# Refining a minibinder against a DUF192 domain-containing protein

A tryptophan on a strand, with its broad aromatic ring, is the most distinctive residue of this site on a DUF192 domain-containing protein from Betaproteobacteria. The site also includes phenylalanines, methionines, prolines and several polar and charged side chains.

Target sequence: MRNSSVLRGLFVAALVWASPAVPACAQELKTVELGIAGHRLVAEVAATQATRTTGLMNRFSLKPDHGMLFVFPEEQPMAFWMHNTYVPLSIAFIAADGHILNIEDMAPLTESTHPSRGQALYALEMKKGWFAERGISAGAQIEGIDKAPKARE

Starting minibinder, 90 residues: EELDEENAVEYEFRLREGDAPRPLREALRKLEGRVQSALAFGRPARLSVERERDEDGRPFYRVVIVMNPGRIVPSEDQARYRVRRVAAAQ

Modelled complex:
């Protein structure tokens, strides 16, 4: 059996609780105005690993035409789920050139996985149905996305 | 601040030693920020790193992170991670 047979060096990294436990006091993310097929929206920008991990968890409503743009440091396949996420959402996975790869509808508090179709640099979440009601589908170009804050670590 | 034992998830991935241990931070970044988020916001996490050998005898690091879940998961097609709910193993 080709497996781990070597002495294991136990590297127990410091427990996270030894780190400074300073919660982010300001929860306001920068926003960006985007356009898609003549429709405008305002997105909070999740450009850090911390804000991307939180996403829209524990939000109970969104303003009309408001959503969240996730910005990653490099194109990659990605997947989302609706853990602790109460607002019904649609997610658009977006390539580096700003076109939509695919759109997935996501039911609240579900653990089904919603993958990108290919390499995405962004993901845009809007209230469920926002894209379909406006005739927006895969291939649509997002205007203004180049003005979003870049990913930071 | 404690792990939510009912909902905590375990992320497991391998970092090949040919990719160099220098990239431990790079590998953690590819976990979509979960470790950095936990460290930055005080979220509970448990991190272990063990050096093992693969089927060809090549060394790699097995990295296991246990934390409260976020919004982004590895897809099954991305097989870089295995994700399990800790409580579901009961």
């Amino acid at each position: 059996m080709r497996n781990s047979s070597v002495l294991r060096g136990l590297f127990v990294a410091a427990l996270v609780w030894a780190s400074p436990a300073v919660p982010a006091c300001a929860q306001e993310l920068k926003t960006v105005e985007l356009g898609i097929a003549g429709h405008r929206l305002v997105a909070e920008v999740a450009a850090t690993q911390a804000t991307r991990t939180t996403g829209l968890m524990n939000r109970f409503s969104l303003k009309p035409d408001h959503g969240m743009l996730f910005v990653f440091p490099e194109e990659q396949p990605m997947a989302f789920w609706m853990h602790n996420t109460y607002v019904p959402l649609s997610i658009a996975f977006i390539a580096a050139d700003g076109h939509i790869l695919n759109i997935e509808d996501m039911a609240p508090l579900t653990e089904s996985t919603h993958p990108s179709r290919g390499q995405a640099l962004y993901a845009l979440e809007m209230k469920k149905g926002w894209f379909a009601e406006r005739g927006i589908s895969a291939g649509a170009q997002i205007e203004g996305i180049d003005k979003a804050p870049k990913a930071r670590e | 601040e404690e792990l939510d034992e009912e909902n905590a998830v375990e992320y497991e991935f391998r970092l090949r030693e040919g990719d160099a241990p220098r990239p431990l931070r790079e590998a953690l970044r590819k976990l979509e920020g979960r470790v950095q988020s936990a460290l930055a916001f005080g979220r509970p996490a448990r991190l272990s790193v063990e050096r093992e050998r693969d089927e060809d005898g090549r060394p790699f690091y097995r990295v296991v992170i246990v934390m409260n879940p976020g919004r982004i998961v590895p897809s099954e097609d991305q097989a870089r991670y295995r994700v399990r709910r800790v409580a579901a193993a009961q």

Every structure and outcome here is computed rather than measured, so effects on binding are best read as plausible estimates. Each step edits the current lead, meaning the best design so far. At first this is the starting design, which has no reliably predicted position on the target.

Step 1. Changing binder leucine 39 to phenylalanine leaves predicted binding about the same. An aromatic ring replaces a branched hydrophobic side chain in the second strand, but neither design docks convincingly enough for contacts to be read. The edit is dropped.

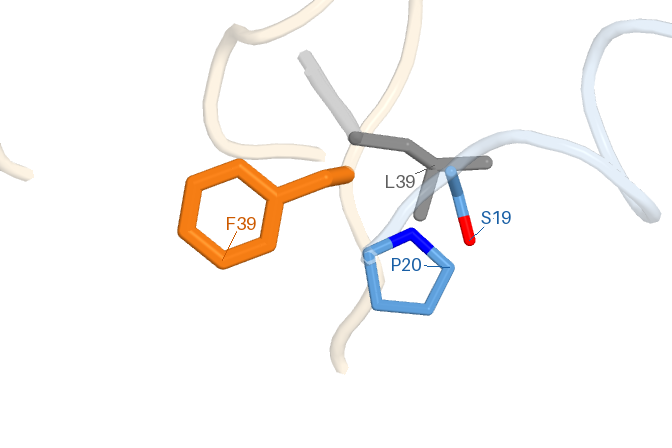
Binder leucine 39 to phenylalanine, with the old binder overlaid on the new pose, the old side chain gray, the new one orange, and target Ser19 and Pro20 blue. Here and below, any dashes link polar atoms that lie close in one sampled model; only those that persist from model to model count as bonds in the text.

Step 2. With binder arginine 71 changed to valine, the design scores below the current lead and is set aside. This loop position loses both reach and positive charge. Either could matter, though there are no dependable contacts to say which.

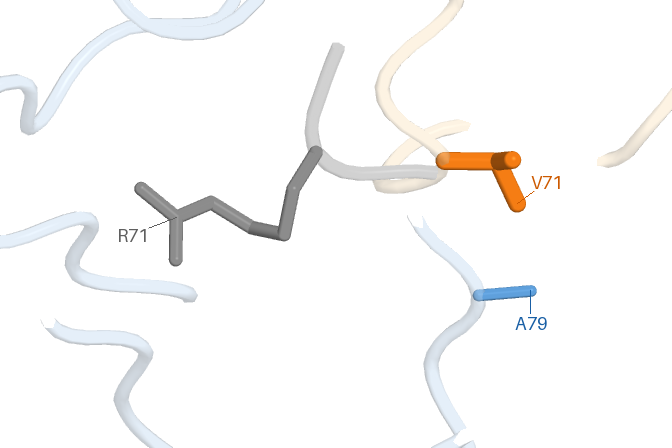
Binder arginine 71 to valine beside target Ala79, with the old binder overlaid on the new pose.

Step 3. The binder edits leucine 39 to valine and arginine 53 to leucine make little difference to predicted binding. One shrinks a side chain in the second strand, and the other removes a charge from the third. Placement remains uncertain, and neither is kept.

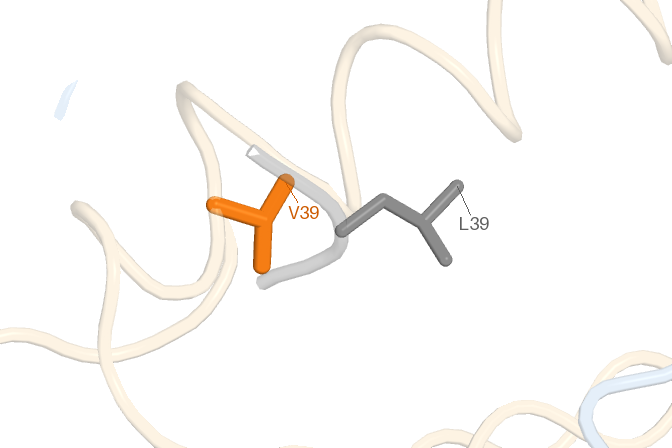
Binder leucine 39 to valine, with the old binder overlaid on the new pose and no target residue near enough to draw.

Step 4. Editing binder glutamate 32 to lysine and arginine 71 to leucine is expected to give a weaker binder. Both residues lie in loops, with no trustworthy contacts. A larger hydrophobic group may be no substitute for arginine either, although the charge reversal could contribute. The current lead stays.

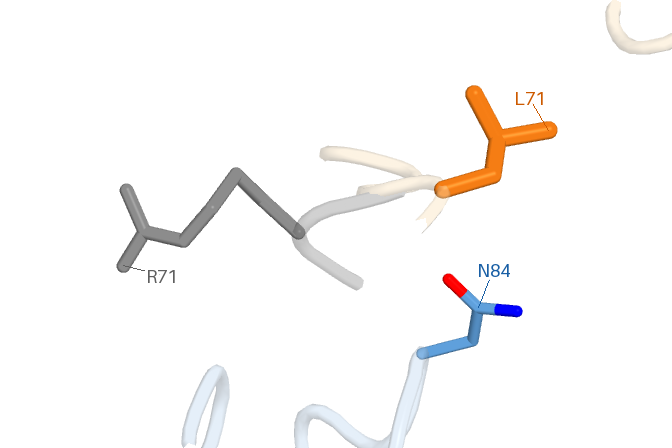
Binder arginine 71 to leucine near target Asn84, with the old binder overlaid on the new pose.

Step 5. Binder glycine 33 to asparagine, together with arginine 71 to asparagine, scores below the current lead. The first edit restricts the backbone of the second strand, while the other leaves position 71 polar but short and neutral. The docking is too uncertain to explain the loss, and both are discarded.

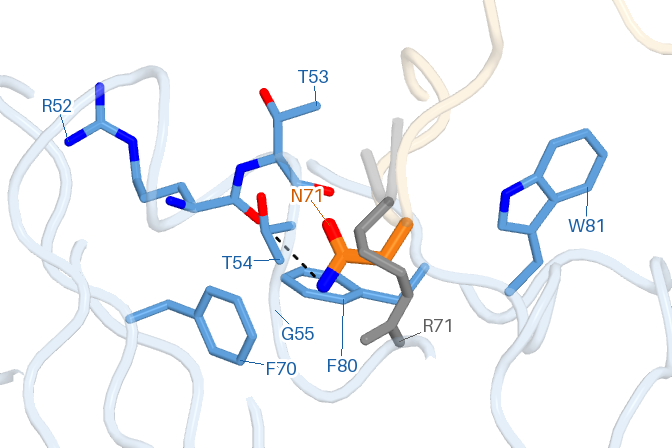
Binder arginine 71 to asparagine among target residues including Thr53, Phe70, Phe80 and Trp81.

Step 6. Taking binder valine 9 to phenylalanine and glutamine 36 to arginine yields a design that scores about level with the current lead. Extra bulk in the first strand and a new charge in the second still produce no settled pose, so neither is carried forward.

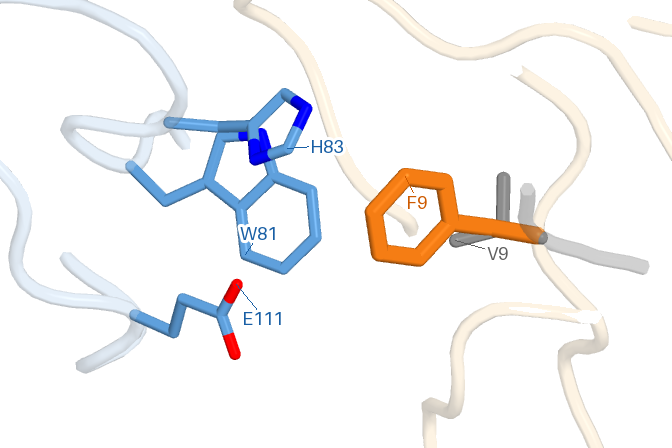
Binder valine 9 to phenylalanine with target Trp81, His83 and Glu111.

Step 7. After the edits proline 44 to aspartate and arginine 71 to lysine, the design is expected to be a weaker binder, and it is not kept. Lysine preserves the positive charge, which hints that arginine's flat, hydrogen-bonding guanidinium group matters. The inference is tentative, since the binder's third strand also changes and neither pose is reliable.

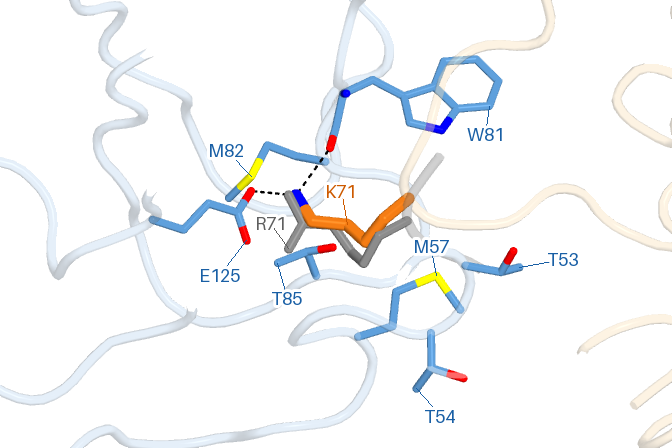
Binder arginine 71 to lysine among target residues including Met57, Trp81, Thr85 and Glu125.

Step 8. When binder valine 9 goes to isoleucine and aspartate 77 to glutamate, the modelled interface improves greatly. A well-defined pose appears, in which Ile9, in the first strand, rests against target Trp81, and Glu77, in the second helix, meets target Pro77. Each side chain grows by one carbon while keeping its character, so added reach is a plausible explanation, though the credit cannot be divided. This design becomes the current lead.

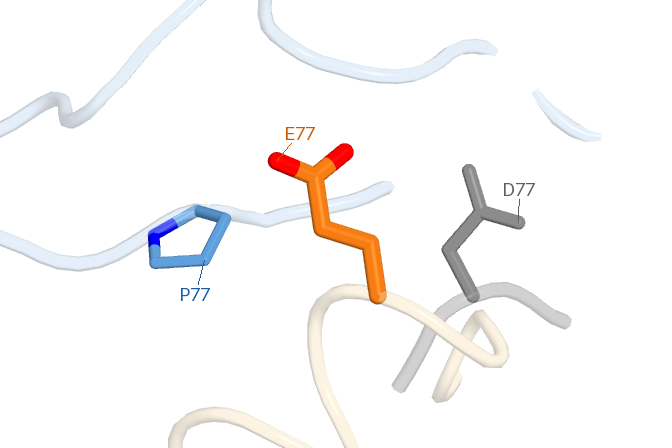
Binder aspartate 77 to glutamate next to target Pro77.

Step 9. Binder asparagine 7 to glycine and proline 69 to isoleucine together score far below the current lead. Of these loop residues, Asn7 has no consistent partner, whereas Pro69 lies against target His83. The variant loses its defined pose and is rejected. Removing a proline and adding a glycine both tend to loosen a backbone, which may be the cause.

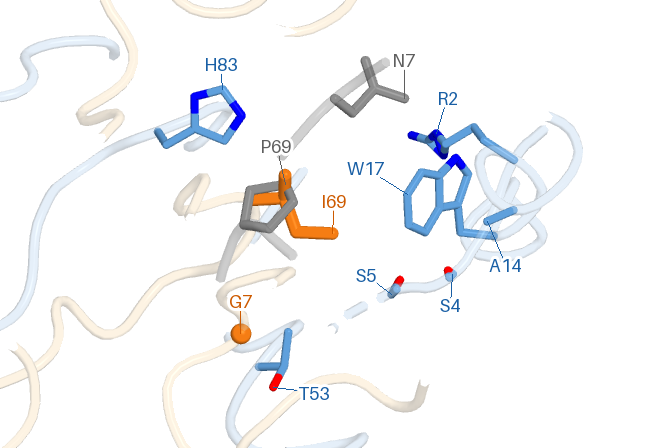
Binder proline 69 to isoleucine and asparagine 7 to glycine, with target residues including Trp17, Thr53 and His83.

Step 10. The edits glutamate 12 to phenylalanine and glutamate 77 to arginine are expected to make the design a much weaker binder. Binder Glu12, in the first strand, makes no lasting contact, while Glu77 touches target Pro77. Afterwards the binder cannot be placed reliably. Arginine may fit poorly beside the proline, but the new phenylalanine could also be responsible. Both edits are dropped.

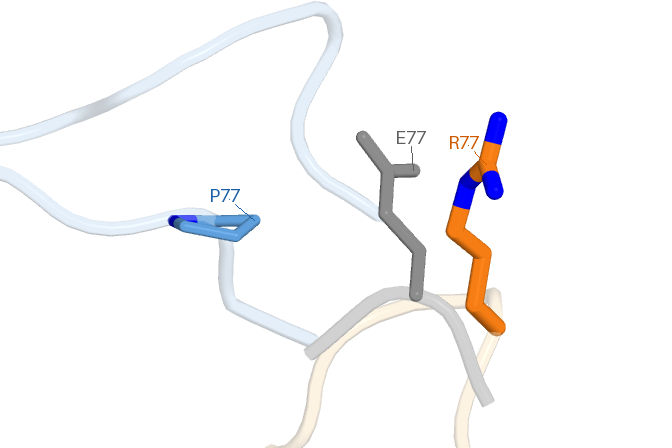
Binder glutamate 77 to arginine near target Pro77, with the variant overlaid on the earlier pose.

Step 11. With binder asparagine 7 changed to phenylalanine and arginine 71 to threonine, the modelled interface deteriorates sharply. In the current lead, Asn7 has no steady partner, but Arg71 lies against target Met57, Phe80 and Thr85, hydrogen-bonds to Thr85 and the backbone of Trp81, and forms a salt bridge with Glu125. Its own backbone pairs with those of target Thr53 and Trp81. Threonine is too short to span these partners and has no charge, which probably explains why the pose is lost. The current lead stands.

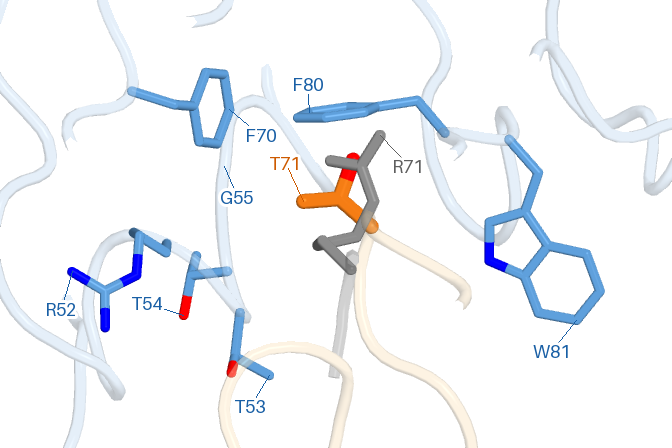
Binder arginine 71 to threonine among target residues including Thr53, Phe70, Phe80 and Trp81.

Step 12. Changing binder aspartate 4 to leucine and valine 73 to leucine gives a design that scores far below the current lead. Both sit in loops, but only Val73 steadily engages the target, pairing its backbone with that of Ala79 and nestling against Ala79 and Trp81. No clear pose survives, and the pair is discarded. Valine branches close to the backbone and favors an extended chain, so it may suit this pairing better than leucine.

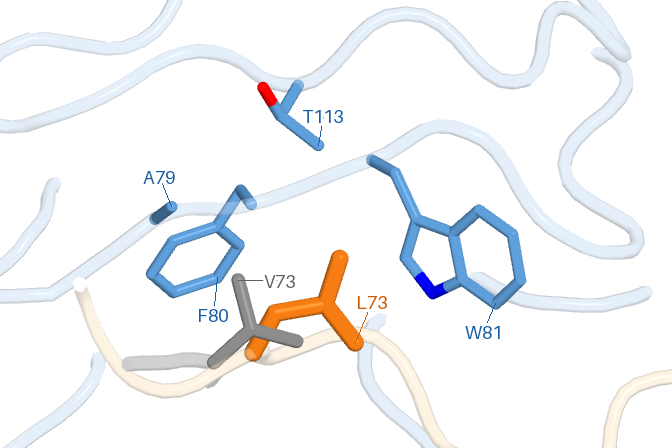
Binder valine 73 to leucine with target Ala79, Phe80, Trp81 and Thr113.

Step 13. A variant carrying aspartate 4 to arginine and isoleucine 9 to methionine is expected to be a far weaker binder. Binder Ile9 offers target Trp81 a compact, branched surface, which flexible methionine may not reproduce. Asp4 has no stable contact, although reversing its charge could still matter. Docking becomes uncertain, and neither edit is retained.

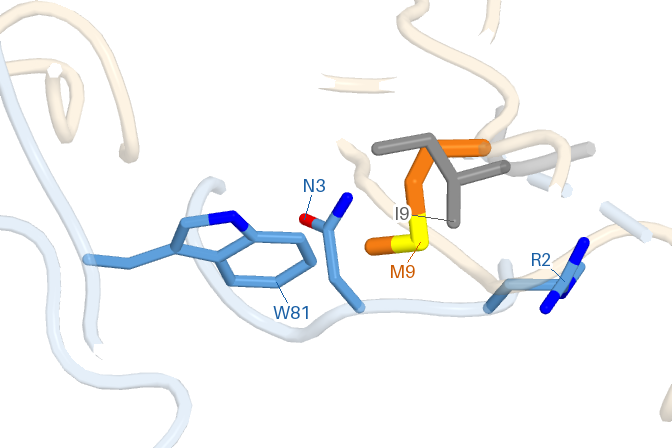
Binder isoleucine 9 to methionine with target Arg2, Asn3 and Trp81, the variant overlaid on the earlier pose.

Step 14. On editing binder tyrosine 81 to tryptophan, the modelled interface improves. In the second helix, the tyrosine hydrogen-bonds to the backbone of target Glu75 and leans on Gln76 and Pro77. Tryptophan gives up that bond, keeps the packing and also reaches target Gln119. The broader ring appears to be worth more than the hydroxyl. The current lead now carries its own Trp81, distinct from the target's Trp81.

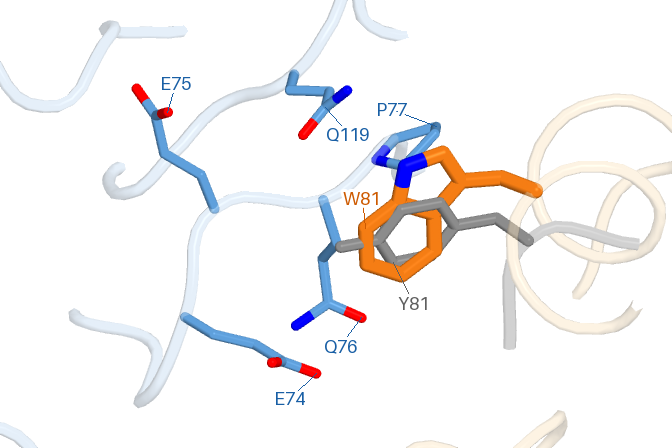
Binder tyrosine 81 to tryptophan with target Glu74, Glu75, Gln76, Pro77 and Gln119.

Step 15. Binder isoleucine 9 to phenylalanine, combined with serine 75 to leucine, scores far below the current lead. Phe9 still meets target Trp81, and loop residue Leu75 touches target Pro77, Met78 and Ala79, where serine has no regular partner. However, the whole binder shifts. Its Asn7 gains contact with target His83, its Phe41 reaches Ala50, and its Pro69 moves from His83 to the target's Trp81. Meanwhile binder Arg43 loses its packing against target Gln49, as does binder Trp81 against Gln76. The added bulk may displace a better overall fit, and the edits are dropped.

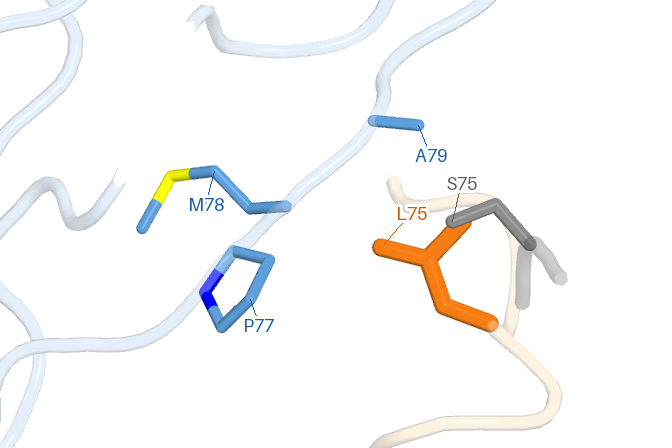
Binder serine 75 to leucine beside target Pro77, Met78 and Ala79.

Step 16. When binder tyrosine 11 goes to histidine and glutamate 77 to leucine, the modelled interface deteriorates severely. Tyr11, in the first strand, only grazes target Trp81, and Glu77 sits against target Pro77. The variant has no dependable pose and is set aside. Hydrophobicity alone may be insufficient at position 77, or a smaller, more polar ring may be unsuitable at position 11.

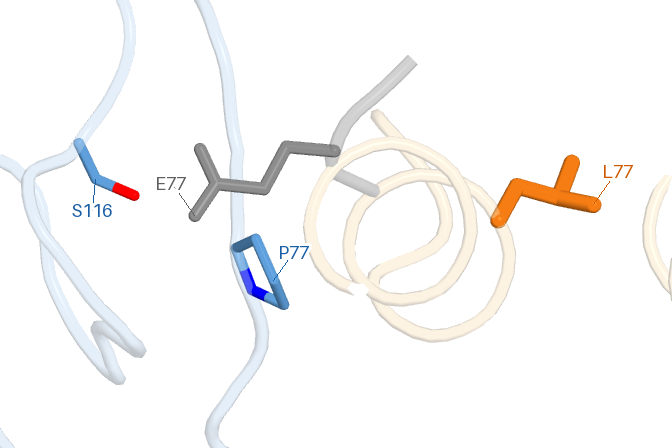
Binder glutamate 77 to leucine with target Pro77 and Ser116, the variant overlaid on the earlier pose.

Step 17. With tyrosine 11 changed to phenylalanine and glutamate 50 to arginine, the design is expected to be a much stronger binder. Binder Phe11 settles against target Trp81, which tyrosine merely brushes. Elsewhere, binder Glu77 gains a hydrogen bond to the backbone of target Gly118, and binder Trp81 loses touch with Gln119. Position 50, in the binder's third strand, has no persistent contact before or after. Removing the hydroxyl plausibly lets the rings fit together better, though the charge change may also help. Both edits enter the current lead.

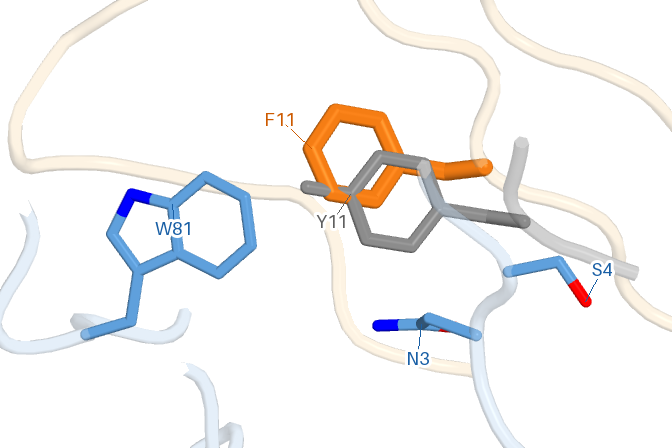
Binder tyrosine 11 to phenylalanine with target Asn3, Ser4 and Trp81.

The best design overall is the one from step 17, which scores far above the start and has a confidently predicted interface. It combines valine 9 to isoleucine, tyrosine 11 to phenylalanine, glutamate 50 to arginine, aspartate 77 to glutamate and tyrosine 81 to tryptophan.

Final sequence: EELDEENAIEFEFRLREGDAPRPLREALRKLEGRVQSALAFGRPARLSVRRERDEDGRPFYRVVIVMNPGRIVPSEEQARWRVRRVAAAQ

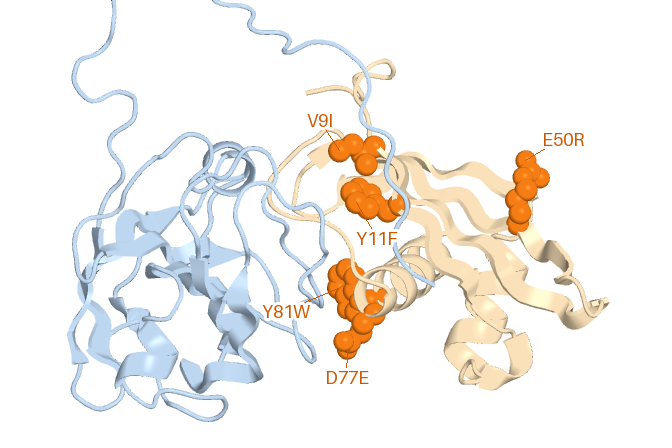
The final complex, with the target pale blue, the binder pale orange and side chains that differ from the start shown as orange spheres.

For this target, the predictions favor a binder loop that pairs its backbone with target Thr53, Ala79 and Trp81. Within it, Arg71 supplies a long stem for packing and a charged tip for target Glu125, and every variant that replaces it fares worse. Binder Pro69 and Val73 also appear worth keeping, while Ile72, never edited, lies against target Arg52, Phe72 and Phe80.

Around target Trp81, the predictions favor closely fitted nonpolar side chains, namely isoleucine at binder position 9 and phenylalanine at 11. Around target Pro77, they favor a helix bearing a broad tryptophan ring at 81 and a glutamate at 77 that reaches the backbone of target Gly118. Further modelled support goes untested by edits: binder Gln78 and Arg82 hydrogen-bond to target Gln76, binder Arg85 pairs with target Glu74, binder Phe41 covers target Phe72 and Met78, and binder Arg43 engages target Gln49 and Thr53.

The predictions argue against replacing binder Arg71 and, less certainly because those edits come in pairs, against loosening its loop, adding bulk at 73 or 75, or putting arginine or leucine at 77. They favor modest adjustments of shape over extra contacts that shift the whole binder.